Designing an antibody Fv against a bacterial HPr family protein

The target is an HPr family phosphocarrier protein, a type of small bacterial protein known for relaying phosphate during sugar uptake.

Target sequence: MREITYVLKAPMGLHGRPAGLLAGAAGKYKCAIEVGSPAKMVNAKRVIGVMALTLKQGNEVTMTFDGDDEEAAAAFFADFLEKNV

The binder is an antibody Fv, with VH and VL each numbered sequentially along the chain shown.

Starting design: VH: DVQLQESGPSLVKPSQTLSLTCSVTGDSVRSNIWSWIRKFPGNRLEYMGFVMDTGKAYYNPSLKSRISITRDTSKNQYYLDLNSVTTEDTATYYCANEDLDYWGQGTLVTVSA VL: DIVLTQSPATLSVTPGNSVSLSCRASQSVFRLLHWYQQKSHESPRLLIKYADELDSGIPSRFSGSGSGTDFTLSINSVETEDFGMYFCQQEIRVPLTFGGGTKLEIK

The two are predicted to dock like this:
């Protein structure tokens, strides 16, 4: 299992288009991917669940990756978060 | 084993409020996200909205603030209210979970004078 | 909203033959495209999730393919129990949207 953390910089946080982009990218990987905060982690491949986290600019987001392609997924999302949120 | 069951009136008059209940067993309304979907005559499906585990809801903009989705976690139920209905709101209404892999059996609501 | 266009609207098939159903999205939905079956007087039943992943309990004669904007549901050797409506549904953007459906009927 791999874990990364990131402080959201985007004005919209993980609402709207960023939530869809995150879910779409997560869907490319077979490993279990979760996203959230210490209080609540959700399936990153489900747009409604990601939006329901209500994570905003300045909030710290955690992602976890568990499965055969977890290393590739973690590397991708470390870059993805920096570039998109 | 999650089960959902819609209940409410089958006939509503124009300009009234359509009110439906979804009863959930095998899972917690408090802890999860729950949806309403409707199917019009002619087989068009419309996603109406969802209520979050915080109690806040998202509504399809197409419903123009006529819609309210609420819950009663002590009864393990959630609700749909659709205000100011017209005959165009005649549809089969479904409750469903977040993943849309568990659906109620659906209830036909006819809006007619 | 993301529009999903299904074709054909109706597909007539003799049991035992194979068919393919098309779903096209108005913009990329990546692999966040799901397929449902709905028979008369029943609720929608999830068949395929994330374009190509068979849901639990779904017969292996069903398969899905595609990504981005073009998706296909295939049924190998159609059985009499397969007749009904088939819908695609996108999960990249709220509101979630469904295609207009393909009716699979006996030839």
């Amino acid at each position: 299992m791999r874990e990364i953390t990131y402080v959201l910089k985007a004005p919209m946080g993980l609402h709207g288009r960023p939530a869809g982009l995150l879910a779409g990218a997560a869907g490319k990987y077979k490993c279990a991917i979760e996203v959230g905060s210490p209080a609540k982690m959700v399936n990153a491949k489900r747009v409604i669940g990601v939006m329901a986290l209500t994570l905003k600019q300045g909030n710290e987001v955690t992602m976890t990756f568990d499965g055969d392609d977890e290393e590739a997924a973690a590397a991708f999302f470390a870059d993805f978060l920096e570039k998109n949120v | 084993d999650v089960q959902l069951q819609e209940s409410g009136p089958s006939l509503v008059k124009p300009s009234q409020t359509l009110s439906l209940t979804c009863s959930v067993t095998g899972d917690s309304v408090r802890s999860n996200i729950w949806s309403w979907i409707r199917k019009f005559p002619g087989n068009r499906l419309e996603y109406m909205g969802f209520v979050m585990d915080t109690g806040k809801a998202y509504y399809n903009p197409s419903l123009k603030s006529r819609i309210s989705i609420t819950r009663d976690t002590s009864k393990n139920q959630y609700y749909l209210d659709l205000n100011s209905v017209t005959t165009e709101d005649t549809a089969t209404y479904y409750c469903a979970n977040e993943d849309l892999d568990y659906w109620g059996q659906g209830t036909l609501v006819t809006v007619s004078a | 909203d993301i529009v999903l266009t299904q074709s054909p609207a109706t597909l007539s098939v003799t049991p035992g033959n194979s068919v393919s159903l098309s779903c096209r999205a108005s913009q990329s939905v990546f692999r966040l495209l799901h397929w449902y079956q709905q028979k008369s007087h029943e609720s929608p039943r999830l068949l395929i999730k994330y374009a190509d992943e068979l849901d639990s309990g779904i017969p292996s004669r069903f398969s899905g393919s595609g990504s981005g904007t073009d998706f296909t549901l295939s049924i190998n050797s159609v059985e009499t129990e397969d007749f009904g409506m088939y819908f695609c549904q996108q999960e990249i953007r709220v509101p979630l949207t469904f295609g207009g459906g393909t009716k699979l009927e006996i030839k």

The site spans two helical stretches of the target. One runs from Gly20 to Lys28 and is rich in small residues, while the other presents Val47, Ile48, Gly49, Met51 and Ala52. Nearby lie Asn43, on a strand, and the positively charged loop residues Lys40, Lys45 and Arg46.

All structures and outcomes here are computed predictions, not measurements. Each trial modifies the running best, initially the starting design, and is compared with it. Binder residues carry VH or VL, and the others belong to the target.

What does VH Asp99→Tyr + VL Phe30→Leu + VL Leu32→Phe do? VH Asp99 forms a salt bridge with Arg46, VL Phe30 rests against Leu21, Gly24 and Lys28, and VL Leu32 lies on Ala23 and Gly24. Computed binding goes down sharply. The variant has no reliable placement on the target, so its contacts cannot be read. A rigid ring at VL 32 may crowd the helix, but this trial cannot separate the mutations.

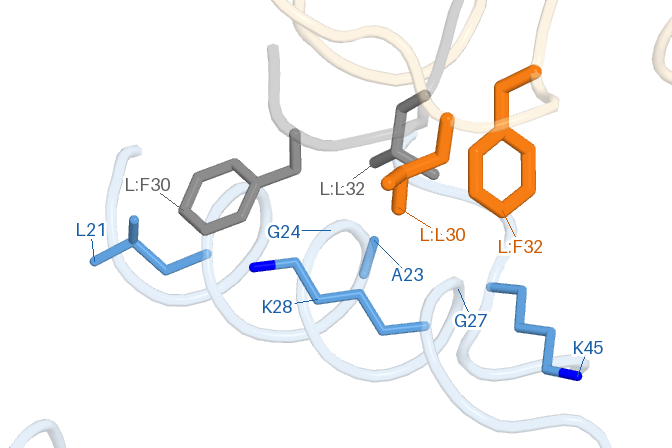
VL Leu32→Phe and VL Phe30→Leu near Leu21, Ala23, Gly24 and Lys28, with old side chains gray, new ones orange and target residues blue. Here and below, any dashes link polar atoms that lie close in one sampled model; a bond that most other predictions lack is treated as absent in the text.

How does VL Arg31→Lys + VL Tyr50→Ser + VL Glu91→Arg fare? VL Arg31 hydrogen-bonds to the Gly27 backbone, close to the like-charged Lys30. VL Tyr50 leans on Lys45 and hydrogen-bonds to its backbone and to Arg46, while VL Glu91 makes a salt bridge with Arg46. The set is predicted to be strongly deleterious, and no trustworthy complex emerges. Plausibly, serine is too short to replace tyrosine, and arginine at VL 91 repels Arg46.

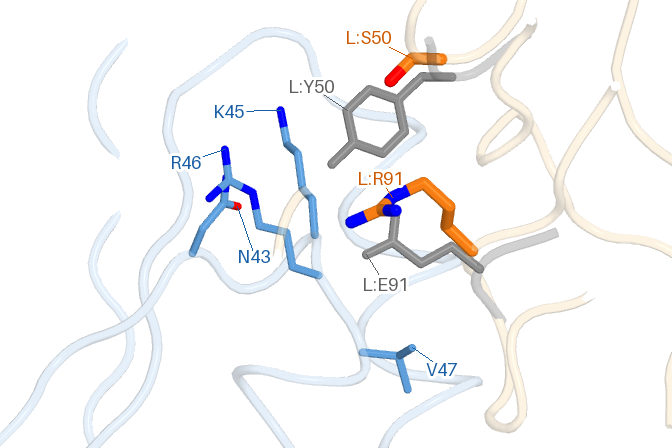
VL Glu91→Arg and VL Tyr50→Ser beside Asn43, Lys45, Arg46 and Val47.

What happens with VL Leu32→Tyr alone, at the CDR-L1 position covering Ala23 and Gly24? Predicted affinity falls steeply, and the Fv's position becomes uncertain. Alanine and glycine let a partner come very close to the helix backbone, so there is probably too little room here for an aromatic ring.

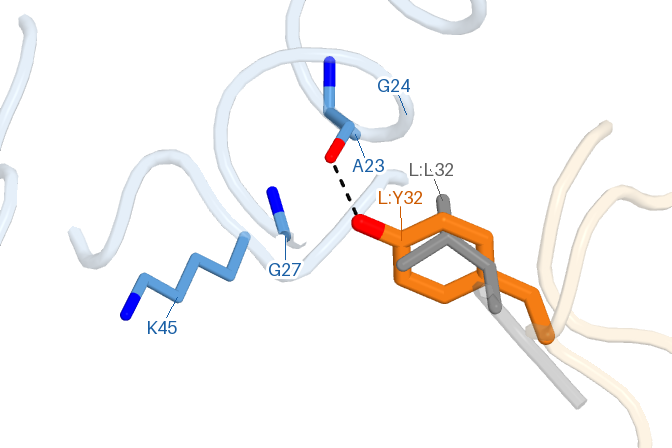
VL Leu32→Tyr with Ala23, Gly24, Gly27 and Lys45.

Does VH Ala57→Ser matter? This CDR-H2 alanine has no consistent contact with the target. The mutation is predicted to be neutral. Serine makes no lasting contact either, so its hydroxyl presumably finds no partner across the interface.

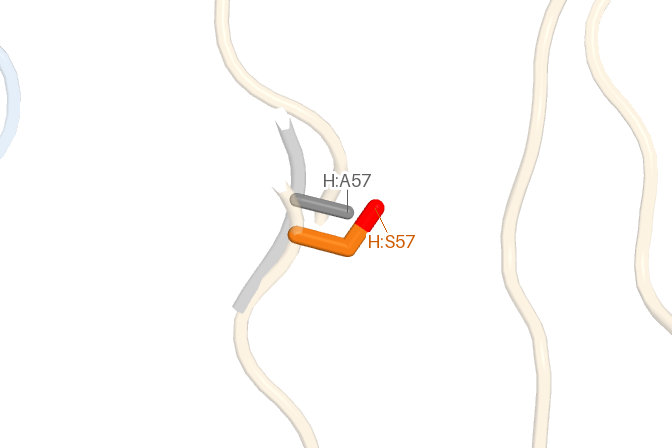
VH Ala57→Ser, with no target residue near enough to be drawn.

What comes of VL Ile92→Phe in CDR-L3, where isoleucine sits against Gly20? Computed binding stays about level. Phenylalanine keeps Gly20 and also reaches Leu21. The position evidently has room for a ring, but an extra contact does not necessarily make a better design.

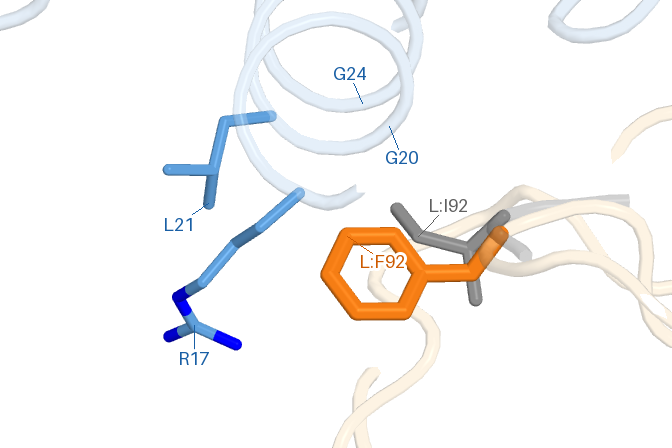
VL Ile92→Phe near Arg17, Gly20, Leu21 and Gly24.

How does VL Leu32→Phe + VL Tyr50→Arg + VL Glu91→Asp compare? The original residues cover Ala23 and Gly24, hydrogen-bond to Lys45 and Arg46, and pair with the Arg46 charge, respectively. The variant is far inferior by the score, with no dependable binding geometry. Each change is suspect: the ring may crowd the helix, arginine faces a positive loop, and aspartate has less reach than glutamate.

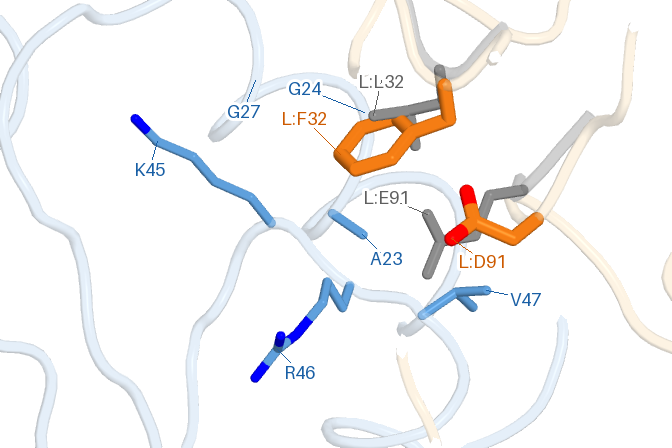
VL Leu32→Phe and VL Glu91→Asp with Ala23, Gly24, Lys45 and Arg46.

What about VH Ile33→Met + VH Phe50→Thr + VL Val94→Leu? All lie along the more hydrophobic helix, with VH Ile33 on Ile48 and Ala52, VH Phe50 on Ile48, and VL Val94 on Met51. Predicted affinity falls. Methionine only grazes Gly49 and Ala52, threonine still meets Ile48, and leucine spreads over Val47, Ile48 and Met51. VH Glu98 also loses its hydrogen bond to the Gly49 backbone. A looser VH fit may outweigh the added VL contacts, though no one mutation can be blamed.

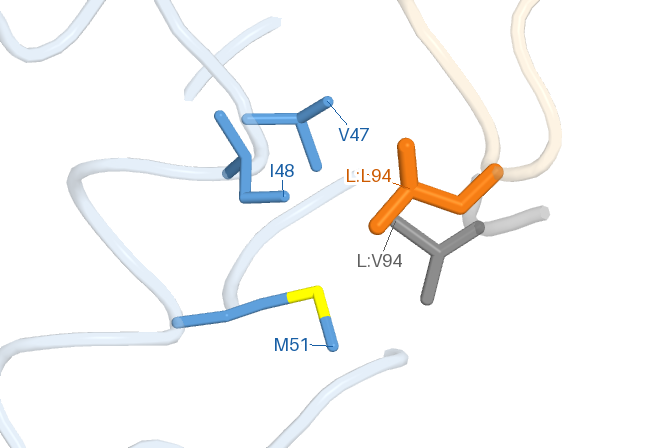
VL Val94→Leu beside Val47, Ile48 and Met51.

What does VH Asp99→Tyr do by itself? In CDR-H3, the aspartate presses against Arg46 and pairs with its charge. Computed binding is essentially unchanged. Tyrosine gives up the salt bridge but still lies against Arg46, and its backbone forms a hydrogen bond to that residue. This suggests that the other mutations in the first trial were needed for that large drop.

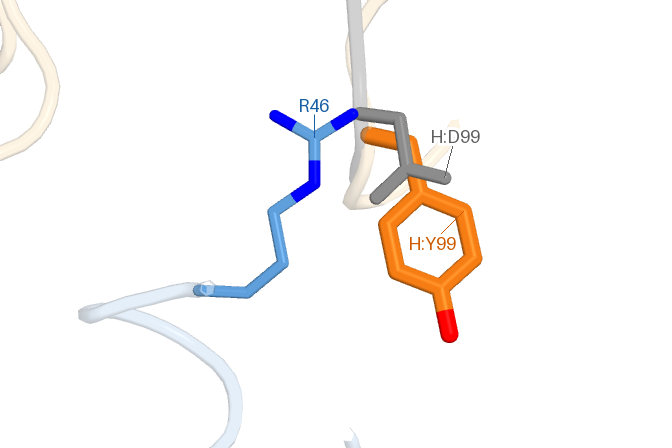
VH Asp99→Tyr next to Arg46.

And VH Asp99→Ile, at the same salt bridge with Arg46? This too is predicted to be neutral. Isoleucine simply packs against the arginine, with no polar bond. The salt bridge therefore seems dispensable, perhaps because VL Glu91 already supplies a countercharge and because taking aspartate out of water has a cost.

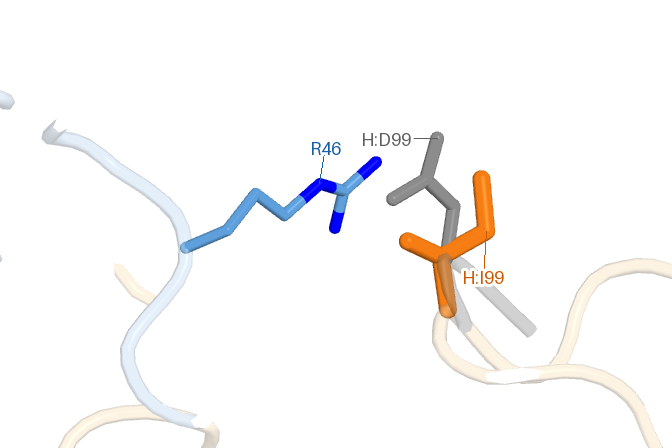
VH Asp99→Ile next to Arg46.

What is the effect of VL Val94→Phe, where valine touches Met51? Predicted affinity holds roughly steady. Phenylalanine contacts the same methionine and gains no new partner, so its extra bulk appears to be accommodated without being useful.

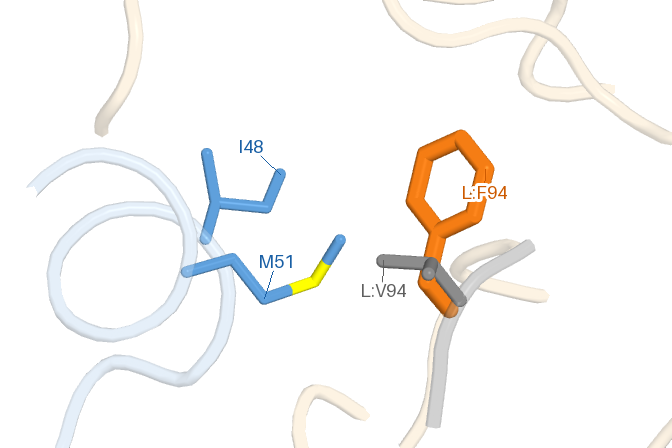
VL Val94→Phe near Ile48 and Met51.

Where does VL Leu32→Tyr + VL Ile92→Leu + VL Arg93→Ser lead? VL Leu32 covers Ala23 and Gly24, VL Ile92 meets Gly20, and VL Arg93 sits near the like-charged Arg17. Computed binding drops a long way, and the complex cannot be modelled with confidence. Tyrosine at VL 32 did this alone, making it the likely cause. Any benefit from removing the repulsion with Arg17 is hidden.

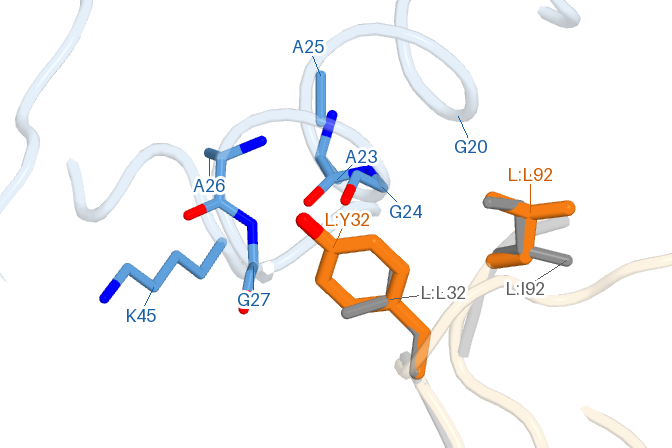
VL Leu32→Tyr and VL Ile92→Leu, laid onto the running best's pose, near Gly20, Ala23, Gly24 and Lys45.

How does the design respond to VH Asp53→Gly? This CDR-H2 aspartate makes a salt bridge with Lys40. The mutation is predicted to be deleterious. Glycine has no stable target contact, and farther away VL Phe30 loses Lys28 and VL Arg31 loses its bond to Gly27. The salt bridge may help set the angle of the whole Fv, although glycine could also loosen the loop.

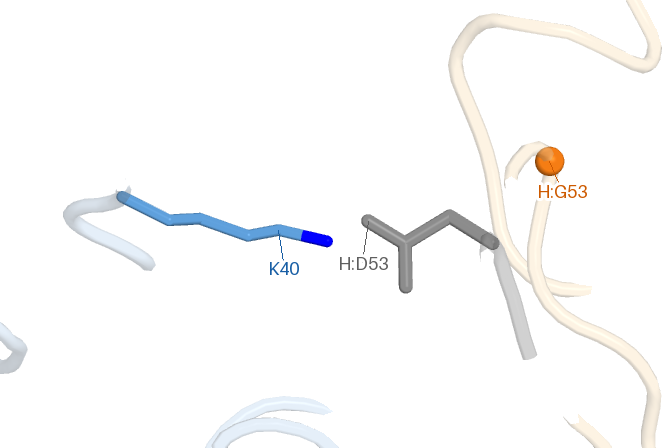
VH Asp53→Gly with Lys40.

What follows from VH Glu98→Pro + VL Leu32→Phe + VL Glu91→Asp? VH Glu98 lies against Ile48 and hydrogen-bonds to the Gly49 backbone, VL Leu32 covers Ala23 and Gly24, and VL Glu91 pairs with Arg46. Predicted affinity falls heavily, leaving no credible docked arrangement. Proline lacks glutamate's polar group and may reshape CDR-H3. However, both VL mutations also appeared in an earlier large drop, so proline's share is unknown.

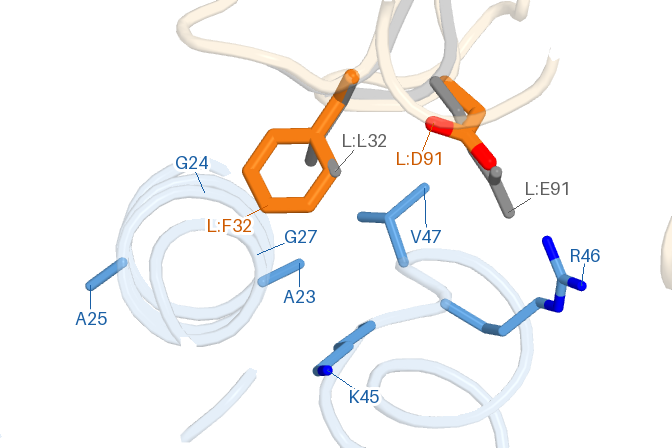
VL Leu32→Phe and VL Glu91→Asp, laid onto the running best's pose, near Ala23, Gly24, Lys45 and Arg46.

Does VH Phe50→Tyr change anything, given that the CDR-H2 ring rests on Ile48? The two designs are about equal by the score. Tyrosine preserves that contact, and its hydroxyl makes no new bond to the target. The ring is probably the useful part of either residue.

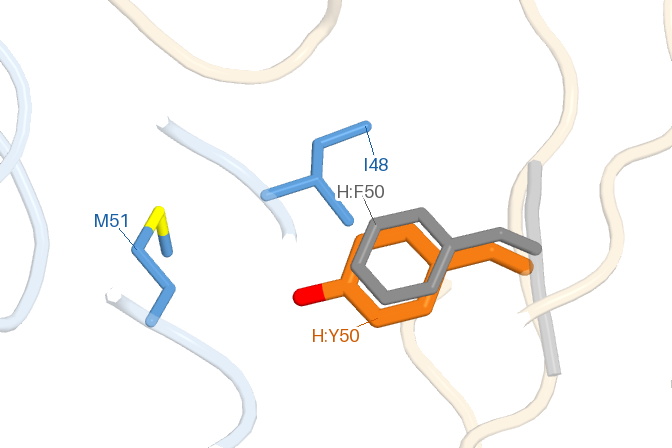
VH Phe50→Tyr beside Ile48 and Met51.

What results from VH Thr54→Ser + VH Asp99→Ala + VL Ile92→Val? VH Thr54 has no persistent target contact, VH Asp99 pairs with Arg46, and VL Ile92 touches Gly20. Computed binding goes up greatly, and all three mutations are carried forward in the new running best. Serine remains out of contact, alanine touches Arg46 without a salt bridge, and valine keeps Gly20, while VL Arg31 loses its bond to Gly27.

These contacts do not explain the gain. Each side chain is smaller, which might let the Fv settle more comfortably, and that would fit the lack of benefit from large replacements at VH 99 and VL 92. None of the three is tried alone, so the credit belongs to the set.

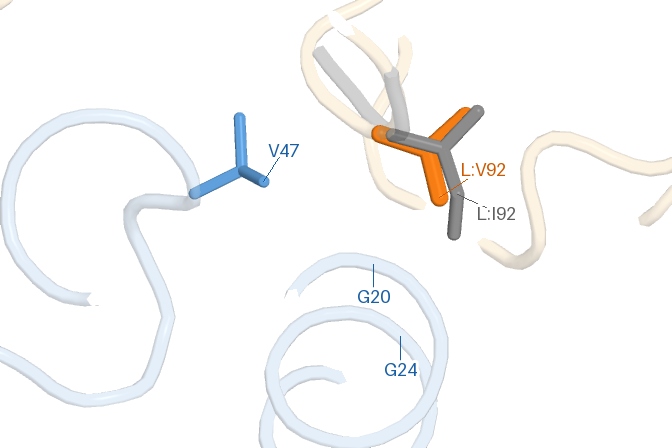
VL Ile92→Val with Gly20, Gly24 and Val47.

On this background, what does VL Leu32→Gln do where leucine lies on Ala23 and Gly24? Predicted affinity rises, and glutamine joins the running best. It keeps the helix contacts and adds a hydrogen bond to the Lys45 backbone. Slim and flexible, it probably fits a space that tyrosine cannot, while its amide reaches a polar partner that leucine cannot use.

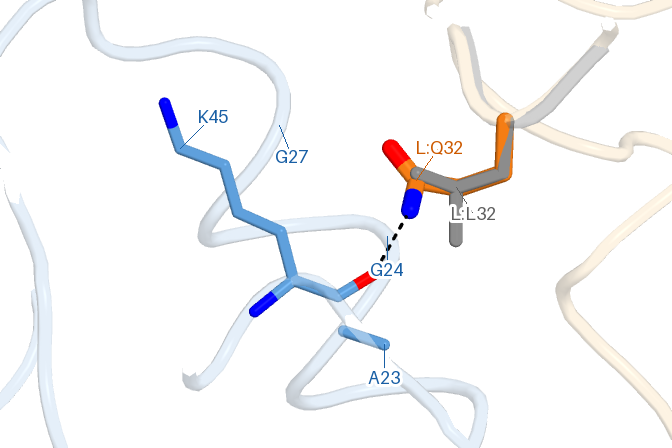
VL Leu32→Gln with Ala23, Gly24, Gly27 and Lys45.

How does VH Glu98→Arg fare, replacing the CDR-H3 residue that touches Ile48 and hydrogen-bonds to the Gly49 backbone? It is predicted to be strongly deleterious. Arginine still meets Ile48, but the hydrogen bond is gone and its positive charge lies close to Arg46. Repulsion and the lost backbone bond probably both contribute.

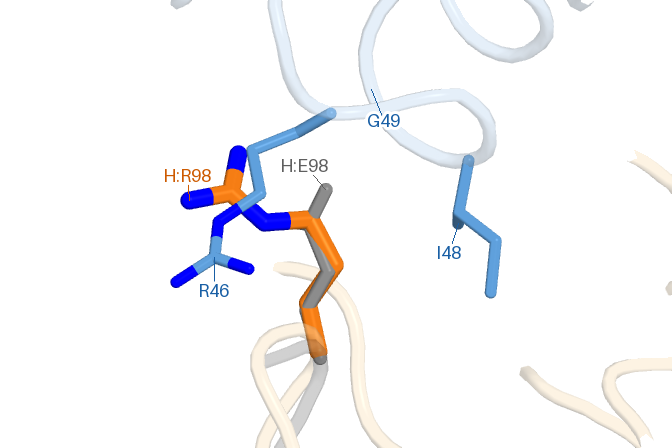
VH Glu98→Arg near Arg46, Ile48 and Gly49.

The best design overall carries VH Thr54→Ser + VH Asp99→Ala + VL Leu32→Gln + VL Ile92→Val. It is far superior to the starting design by the score, and its interface is predicted with confidence.

Final design: VH: DVQLQESGPSLVKPSQTLSLTCSVTGDSVRSNIWSWIRKFPGNRLEYMGFVMDSGKAYYNPSLKSRISITRDTSKNQYYLDLNSVTTEDTATYYCANEALDYWGQGTLVTVSA VL: DIVLTQSPATLSVTPGNSVSLSCRASQSVFRQLHWYQQKSHESPRLLIKYADELDSGIPSRFSGSGSGTDFTLSINSVETEDFGMYFCQQEVRVPLTFGGGTKLEIK

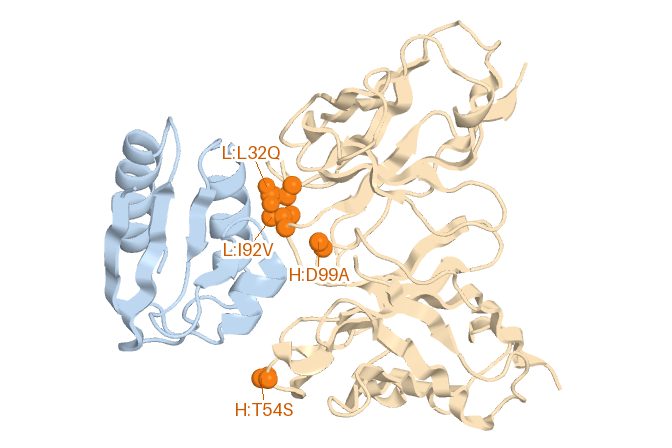
The whole final complex, with the target pale blue, the binder pale orange and side chains that differ from the start as orange spheres.

For this target, the predictions favor a hydrophobic cradle around Ile48, formed by VH Ile33, VH Phe50 and VL Leu96 and flanked by VH Met52 on Ala52 and VL Val94 on Met51. Tyrosine at VH 50 and phenylalanine at VL 94 are tolerated but bring no predicted gain.

They also favor well-placed acids: VH Glu98 at the Gly49 backbone and VH Asp53 at Lys40, each supported by a single mutation. VL Glu91 and VL Tyr50 engage the Lys45 and Arg46 loop and look worth keeping, though they are changed only in combinations. VH 99 needs no negative charge.

Against the glycine-rich helix, VL Phe30 covers Gly24, and VL 32 does best with a slender polar side chain, glutamine, that also reaches the Lys45 backbone. The smaller VH Ser54, VH Ala99 and VL Val92 are favored as a group. The predictions argue against an aromatic ring at VL 32, added positive charge near Arg46, and giving up the salt bridge to Lys40.